# Antibody substitutions against an NADH:ubiquinone oxidoreductase 30 kDa subunit domain

The target is a bacterial protein containing an NADH:ubiquinone oxidoreductase 30 kDa subunit domain. The site covers a set of β-strands with neighbouring loops and helical residues, and the binder is an antibody Fv.

Target sequence: MAERDHFLDGLEGKIGRTVAKKGRLYFEVADKDLHDVVRHLFLTKGCRLSTATAMEMYRGLEVLYQFSHDATGRYFCPRVVITDLENPKMHSITPIVKGAEWIEREMAELFGITFEGHPRPEKLLTKDHPKPPDRPLRLRRKP

Starting Fv: VH: QVQLVQSGAEVKKPGASVKVSCKAFGYNFKKKPIHWVRQAPGQGLEWVGWIFPAMDIDNYAQKFQGRVTMTRDTSISTAYMELSRLRSDDTAVYYCARFISLRNKDSIWGQGTMVTVSS VL: DIQMTQSPSSVSASVGDRVTIACRASESNIDGINWYQQRPGKAPQLLIYAADKLYSGVPSRFSGSGSGTDFTLTINSLQPEDFATYYCQQPDDELQTFGGGTKLEIK

Here is the predicted structure of the unmutated complex.
Amino acid sequence: MAERDHFLDGLEGKIGRTVAKKGRLYFEVADKDLHDVVRHLFLTKGCRLSTATAMEMYRGLEVLYQFSHDATGRYFCPRVVITDLENPKMHSITPIVKGAEWIEREMAELFGITFEGHPRPEKLLTKDHPKPPDRPLRLRRKP
Amino acid sequence: QVQLVQSGAEVKKPGASVKVSCKAFGYNFKKKPIHWVRQAPGQGLEWVGWIFPAMDIDNYAQKFQGRVTMTRDTSISTAYMELSRLRSDDTAVYYCARFISLRNKDSIWGQGTMVTVSS
Amino acid sequence: DIQMTQSPSSVSASVGDRVTIACRASESNIDGINWYQQRPGKAPQLLIYAADKLYSGVPSRFSGSGSGTDFTLTINSLQPEDFATYYCQQPDDELQTFGGGTKLEIK
């Protein structure tokens, strides 16, 4: 427990509802705090972005990023909830994590999300659909 | 036309497991969670949990933690619910469903799968 | 967890009557609630979402109201096909909760 809490030290108050599954940590992050959390995971702790997805939930949309820490085999997965039904938007993480560029364009096209600050927001105009995440994770409710 | 079609009725003994399938037609299987709801004979509706097909993420009701596993096969647009260590009070009709959301206003239920647990 | 308390558990009424069914949440419901109709041997069918919005294809004799913790479903001028069991639902992205149901029977 202490090692996992240490990994997120400095993010107190920026991490909301948290769910742990063997080796994976899912947690809510407000859009306003997203860049700080992503800088911590990507730049400070050296995680890689493995994948991302969006899903339609009751209140709106949820965007999930999966960051892997290769040295420990752990995953850290910030979740952003978008509740503006008519103009769903959030900050792009691509200015921090260049590898997010294509996945954010895919989510934008499929779900109509505006990723503010994305360097190339143009639509994907090919017959090939964006690829879904390949190794999905299970998120279990903590009693 | 959007449709959820479930596997057929099952009869099981106590202590066994059951795996119910739910195949989606006519929509993007990966965009919304699939929920599972059960109903014992003469009783009300009981939510079991949901799975998100695009990224095998699940949430289970506390009552079912440790006994239920939800999975999917996106290549055939099919979700699964497996319930282990069955007991007689697990006898119920099990439904899969897509619930309405404020952005996506489809409400679709499967036809239900009767699971009977008896000696 | 949020508890949904539905009342009455059953009600007898005649064709043409007006019926009101209540649902109370144990905590303030932020997103409103949904109402379902279930006929014997059939899957539930959505009637009302977000407390007061009519689902596509549902007759206008059905209406929903309420906010906070107290919600109602009203059926004006009952028809023979309305004799069924009705459930409220608190839709939460992490947890779904149904009320206990109200069986509407012909008098």

All structures and effects on binding here are computed, not measured, and reflect how a predicted interface is judged. Numbering is sequential along each chain rather than by an antibody scheme. Binder residues are labelled VH or VL, and the parent sequence is the best design so far.

## 1. VH W50V and VL D93L

VH W50 and VL D93 both touch target M57, and the aspartate also bonds to the target's Y58 backbone and pairs with R59. This mutant's affinity is estimated to be lower than that of the parent sequence. Neither replacement keeps a steady contact, and the pose shifts. Losing the aromatic ring, the polar bonds or both may be responsible.

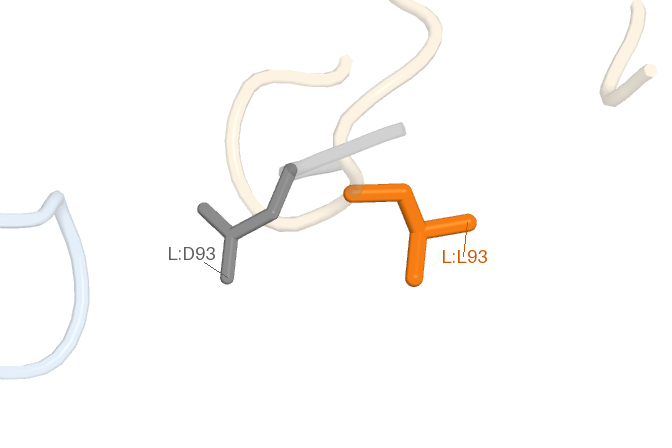
VL D93L, with the old binder laid onto the new pose, the old side chain gray and the new orange; target residues, blue in other close-ups, are too distant to draw. In every panel, a dashed line is a polar contact in that particular model; the text follows the consensus of the predictions, so the two can differ.

## 2. VL N29I and D31I

VL N29 has no lasting contact, while VL D31 lies against target Y58 and R59. Adding these substitutions should leave binding about the same. The pose moves, but VL I31 touches the same residues, suggesting that a charge is dispensable there at this stage. The parent sequence stays.

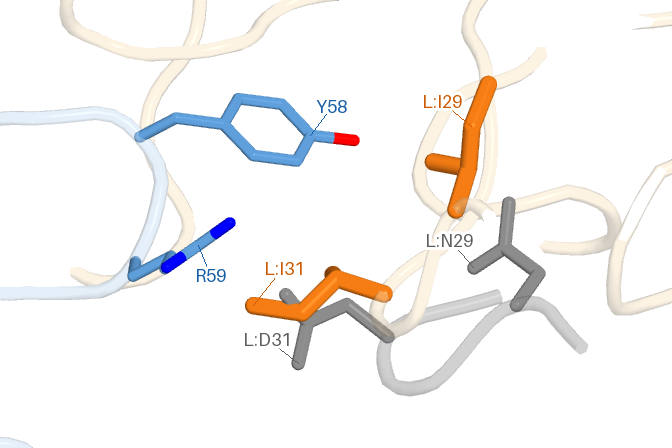
VL D31I and N29I with target Y58 and R59.

## 3. VH K31N and L102W, VL L95Q

VH K31 bonds to the backbones of target E56 and L110 and touches F111. VH L102 pairs backbones with target Y58, and VL L95 has no steady partner. With these substitutions, the predicted association seems to deteriorate. VH W102 pairs with target M57 in a shifted pose, while VH N31 only grazes the strand, probably being too short to reach the helix.

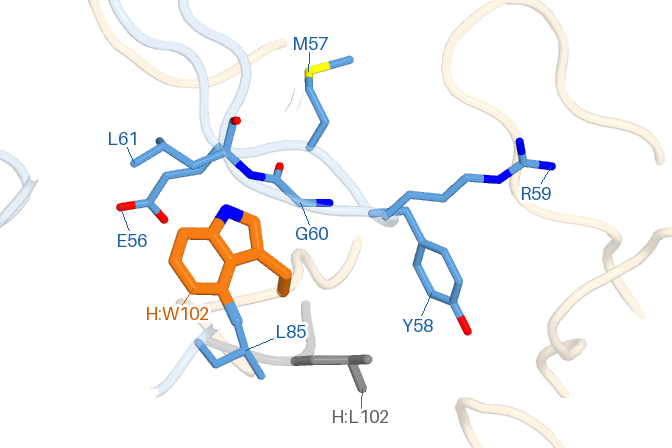
VH L102W with target E56, M57, G60, L61 and L85.

## 4. VH K30G, K31Y, I57V and N104Y

VH K30 makes no stable contact, and VH K31 spans target E56, L110 and F111. VH I57 touches target L64, and VH N104 hydrogen-bonds to target E56. The substitutions appear to impair modelled binding. The pose shifts, VH Y31 loses target L110, VH Y104 touches E56 without bonding, and VH V57 scarcely reaches L64. Several small losses may add up.

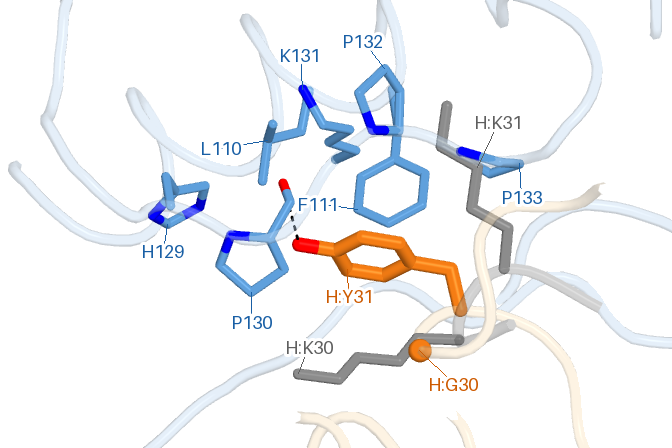
VH K31Y and K30G with target L110, F111, P130 and P133.

## 5. VH K32S and VL E94D

VH K32 rests on target E56, while VL E94 touches target R17 and forms a salt bridge with R79. The mutant's predicted engagement likely intensifies, and it becomes the parent sequence. VL D94 pairs with both arginines and touches target V19. VH S32 stays against target E56, which gains a salt bridge with VH R98 in the shifted pose. Shorter side chains may allow better charge pairing, though neither is tested alone.

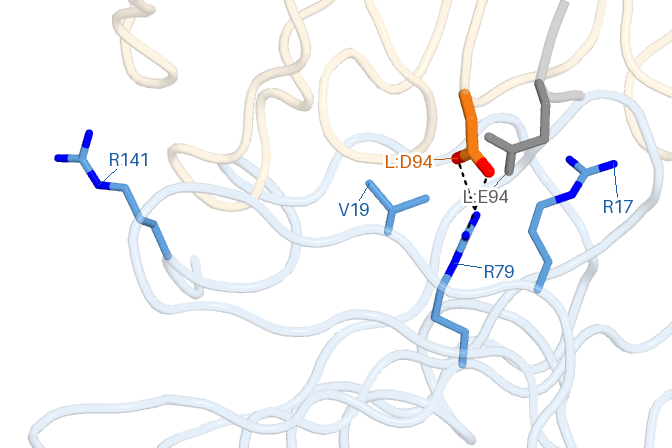
VL E94D with target R17, V19 and R79.

## 6. VH F52I, VL D31E and D92Y

VH F52 covers target T53 and M55, and VL D31 and D92 pair with target R59 and R17, respectively. Affinity is estimated to fall below that of the parent sequence. VH I52 loses target T53, VL E31 only brushes R59, and VL Y92 lies against Y58 and R59. This new packing apparently cannot repay the lost salt bridges and strand coverage.

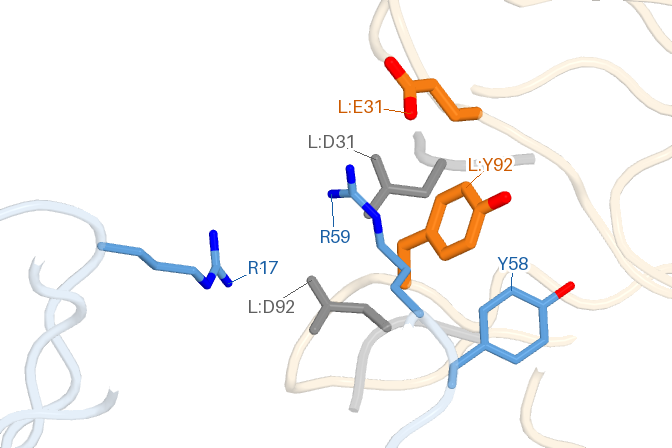
VL D92Y and D31E with target R17, Y58 and R59.

## 7. VH W50Y and VL N34L

VH W50 now only grazes target M57, and VL N34 hydrogen-bonds to target Y58. Adding this pair is expected to make little difference to binding, and it is not kept. VH Y50 behaves like the tryptophan, and VL L34 touches Y58 without the bond. A new bond from the VL G32 backbone to that tyrosine may compensate.

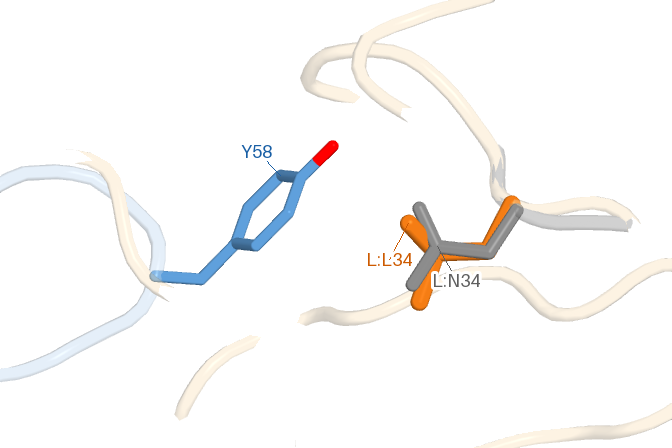
VL N34L with target Y58.

## 8. VH F52L and A54V

VH F52 sits over target T53 and M55, with VH A54 just reaching T53. With these substitutions, the modelled association seems to weaken. VH V54 adds little, and VH L52 holds only target M55. Leucine, like isoleucine, gives up target T53, which suggests that this contact matters.

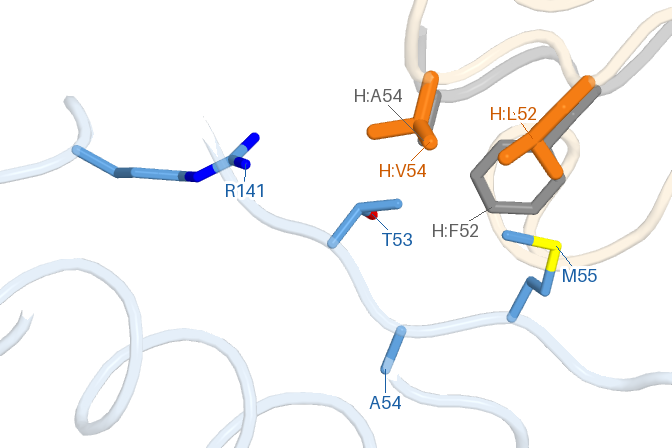
VH F52L and A54V with target T53, A54 and M55.

## 9. VH F52Q, M55Q and S101I, VL D93P

VH F52 and M55 lie along target T51, T53 and M55. VH S101 touches target M57, and VL D93 contacts target M57 and Y58. The substitutions appear to improve predicted binding, and all are carried forward.

In a new pose, VH Q52 hydrogen-bonds to the target's A54 backbone while keeping the phenylalanine's contacts. VH Q55 bonds to target T53 and touches I103, VH I101 covers target E56 and M57, and VL P93 meets target R79. Glutamine can both pack and hydrogen-bond, which plausibly suits this partly polar strand, but the gain belongs to the whole set.

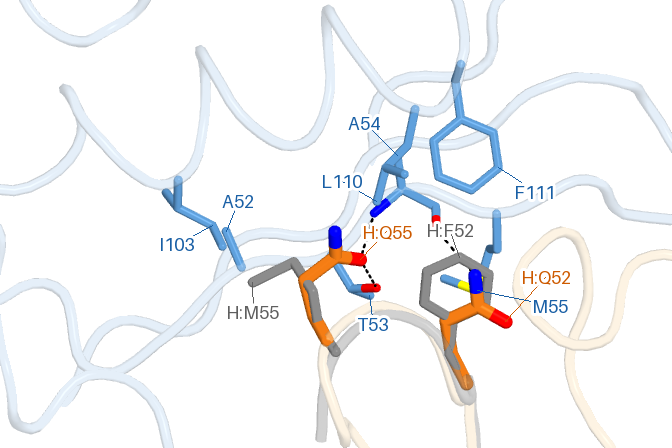
VH M55Q and F52Q with target T53, A54, M55 and I103, the old binder laid onto the new pose.

## 10. VH Q55M and VL D94E

VH Q55 hydrogen-bonds to target T53, and VL D94 now contacts target V19, K21, Y26 and R79. This mutant's computed engagement likely fades. VL E94 keeps the aspartate's partners, whereas VH M55 touches T53 without bonding to it. The missing amide is therefore the likelier cause.

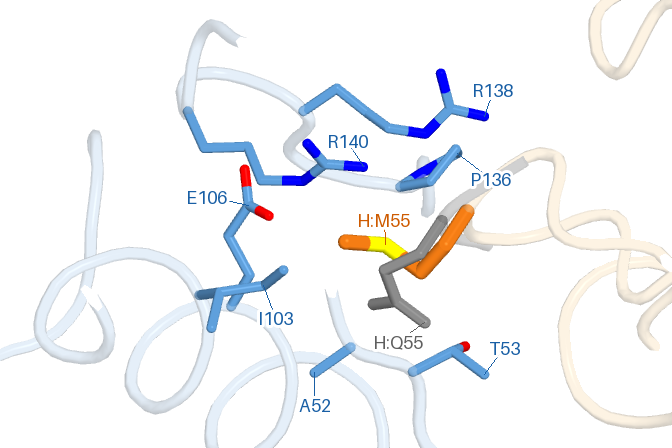
VH Q55M with target T53, I103 and R140.

## 11. VH Q52F and Q55M, VL D94E

The VH glutamines bond to target A54 and T53, and VL D94 pairs with target R79. Affinity is estimated to be far lower than that of the parent sequence. The pose shifts, the strand hydrogen bonds vanish, and VL E94 loses the salt bridge. Only VH Q52F separates this from the previous mutant, which points to a real contribution from VH Q52.

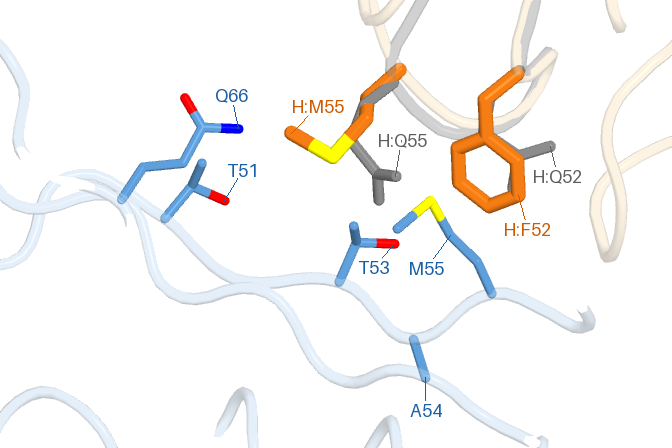
VH Q55M and Q52F with target T53, A54 and M55, the old binder laid onto the new pose.

## 12. VH I51L and VL D92T

VH I51 skims target K142, and VL D92 forms a salt bridge with target R17. Adding these substitutions should leave predicted binding much as it is, and they are not kept. VH L51 has no steady contact, while VL T92 and N29 both lean on R17. That packing may offset the lost charge pair.

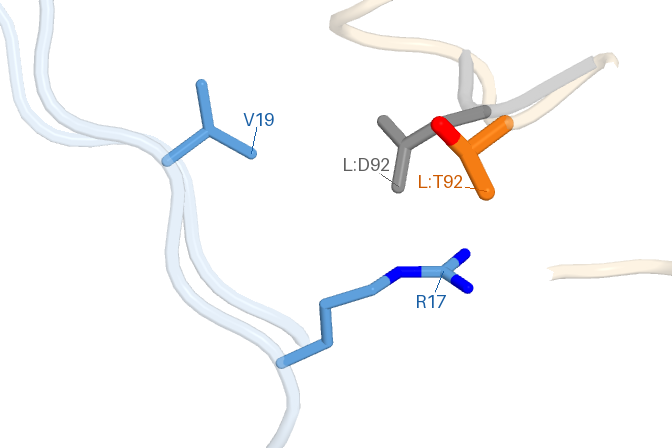
VL D92T with target R17 and V19.

## 13. VH Q52F, Q55M and D56G, VL N29I

The VH glutamines hold target T53 and A54, VH D56 pairs with target R140 and K142, and VL N29 brushes target R17. With these changes, the predicted association seems to deteriorate sharply. VH G56 and VL I29 make no lasting contact, and VH F52 and M55 retain only reduced packing. As in mutant 11, removing both amides is the probable main cost.

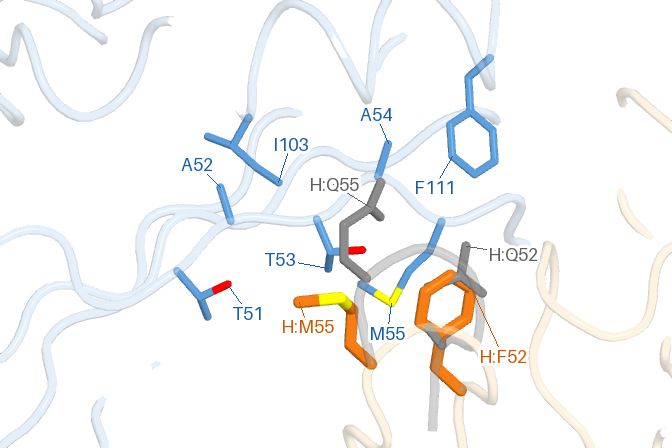
VH Q55M and Q52F with target T53, A54, M55 and I103.

## 14. VH S32D and R103E, VL D31G and P91I

VH S32 touches target E56, with which VH R103 forms a salt bridge. VL D31 pairs with target R59, and VL P91 rests on target Y58. The substitutions appear to impair predicted binding severely. No reliable pose emerges, so new contacts cannot be read. Placing acids beside target E56 plausibly causes repulsion.

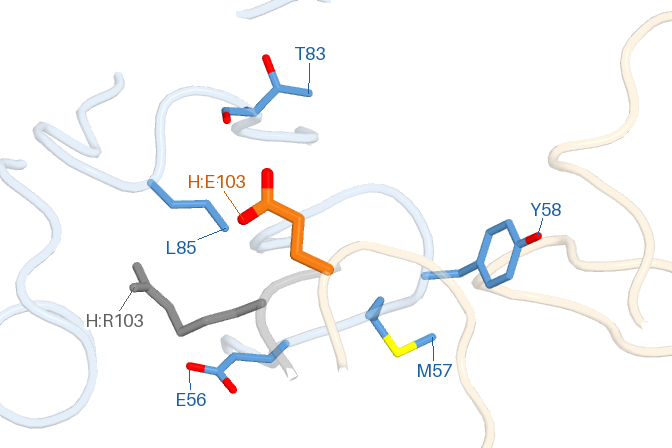
VH R103E, laid onto the earlier design's pose, with target E56, Y58 and L85.

## 15. VL N34L, P91I, P93R and D94L

VL N34 and P91 contact target Y58, VL P93 touches target R79, and VL D94 pairs with that arginine. The mutant's modelled engagement likely fades. VL I91 keeps Y58, but VL L34 hardly reaches it. VL R93 pairs with target E28 yet sits near R59 and R79, and VL L94 loses the salt bridge. The loop may now be too positive for this basic patch.

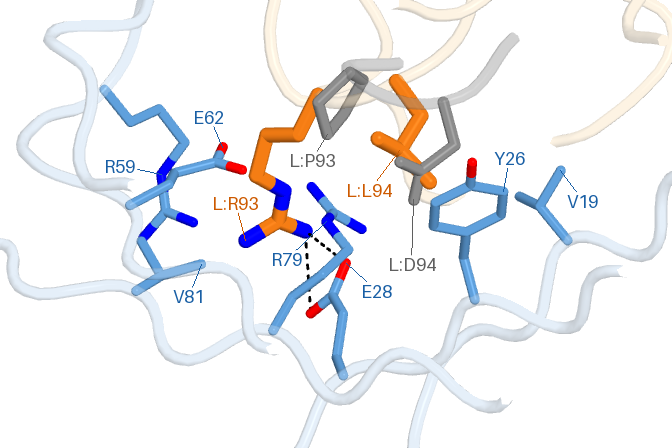
VL P93R and D94L with target Y26, E28, R59 and R79.

## 16. VH Q52N and D56G, VL D94E

VH Q52 bonds to the target's A54 backbone, VH D56 to target R140 and K142, and VL D94 to target K21 and R79. Affinity is estimated to be close to that of the parent sequence, which stays. VH N52 bonds to target T53 and A54, VL E94 keeps its partners, and VH G56 loses contact. A shorter amide seems sufficient, and the VH D56 salt bridges look dispensable.

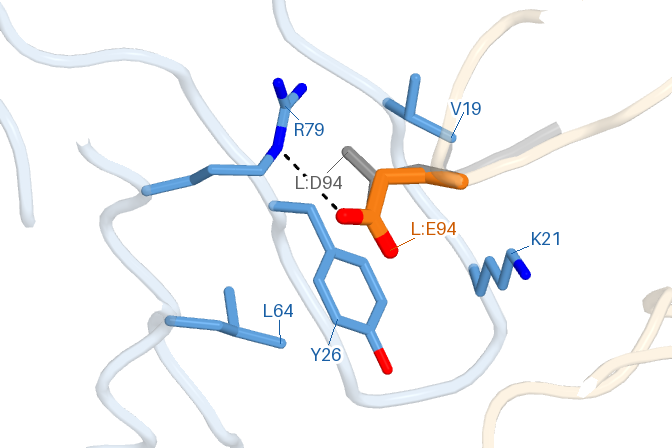
VL D94E with target V19, K21, Y26 and R79.

## 17. VH I34V, I57M and S107D

VH I57 lies over target T51, A52 and T53, while VH I34 and S107 have no steady contacts. Adding these substitutions is expected to make binding tighter, and all are kept. VH M57 extends to target L64, and VH R103 trades target L85 for backbone pairing with Y58. Methionine's reach may explain the gain, although VH V34 and D107 could act indirectly.

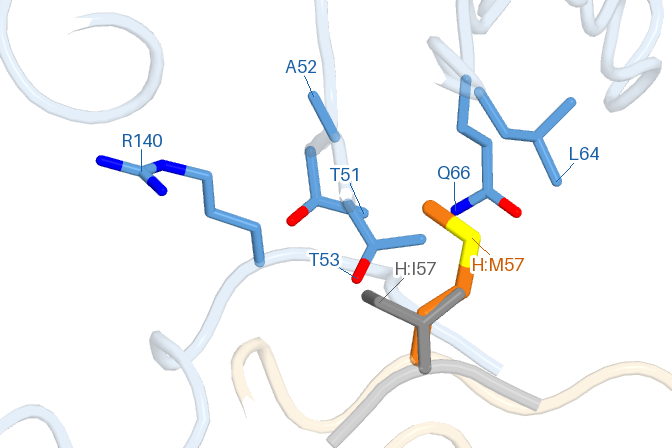
VH I57M with target T51, A52, T53 and L64.

## What the target wants

Mutant 17 is the best design overall and is predicted to bind far better than the start. It carries VH K32S, I34V, F52Q, M55Q, I57M, S101I and S107D, with VL D93P and E94D.

Final Fv: VH: QVQLVQSGAEVKKPGASVKVSCKAFGYNFKKSPVHWVRQAPGQGLEWVGWIQPAQDMDNYAQKFQGRVTMTRDTSISTAYMELSRLRSDDTAVYYCARFIILRNKDDIWGQGTMVTVSS VL: DIQMTQSPSSVSASVGDRVTIACRASESNIDGINWYQQRPGKAPQLLIYAADKLYSGVPSRFSGSGSGTDFTLTINSLQPEDFATYYCQQPDPDLQTFGGGTKLEIK

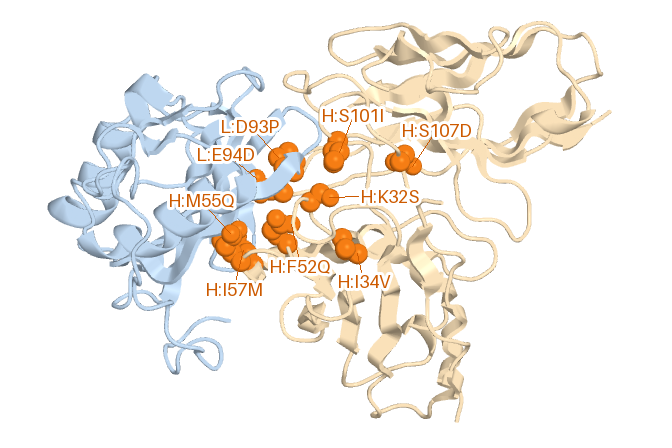
The final complex, with the target pale blue, the binder pale orange and side chains that differ from the start as orange spheres.

The predictions most clearly favor amides facing target T53 and A54: glutamine or asparagine at VH 52 and glutamine at VH 55. Around them they favor hydrophobic packing, with an aromatic at VH 50, methionine at VH 57 reaching target L64, and isoleucine at VH 101 against target M57. VH K31, L102 and R103 pair backbones with target E56 to Y58, beside a small serine at VH 32. Near target R79, the preferred combination is proline at VL 93 and an acid at VL 94.

The predictions disfavor hydrophobic replacements for the VH amides, replacing VH K31, acids near target E56, and added positive charge near target R59 and R79. Salt bridges from VH D56 and VL D92 appear optional. Every mutant combines substitutions, so these preferences for individual positions remain inferences.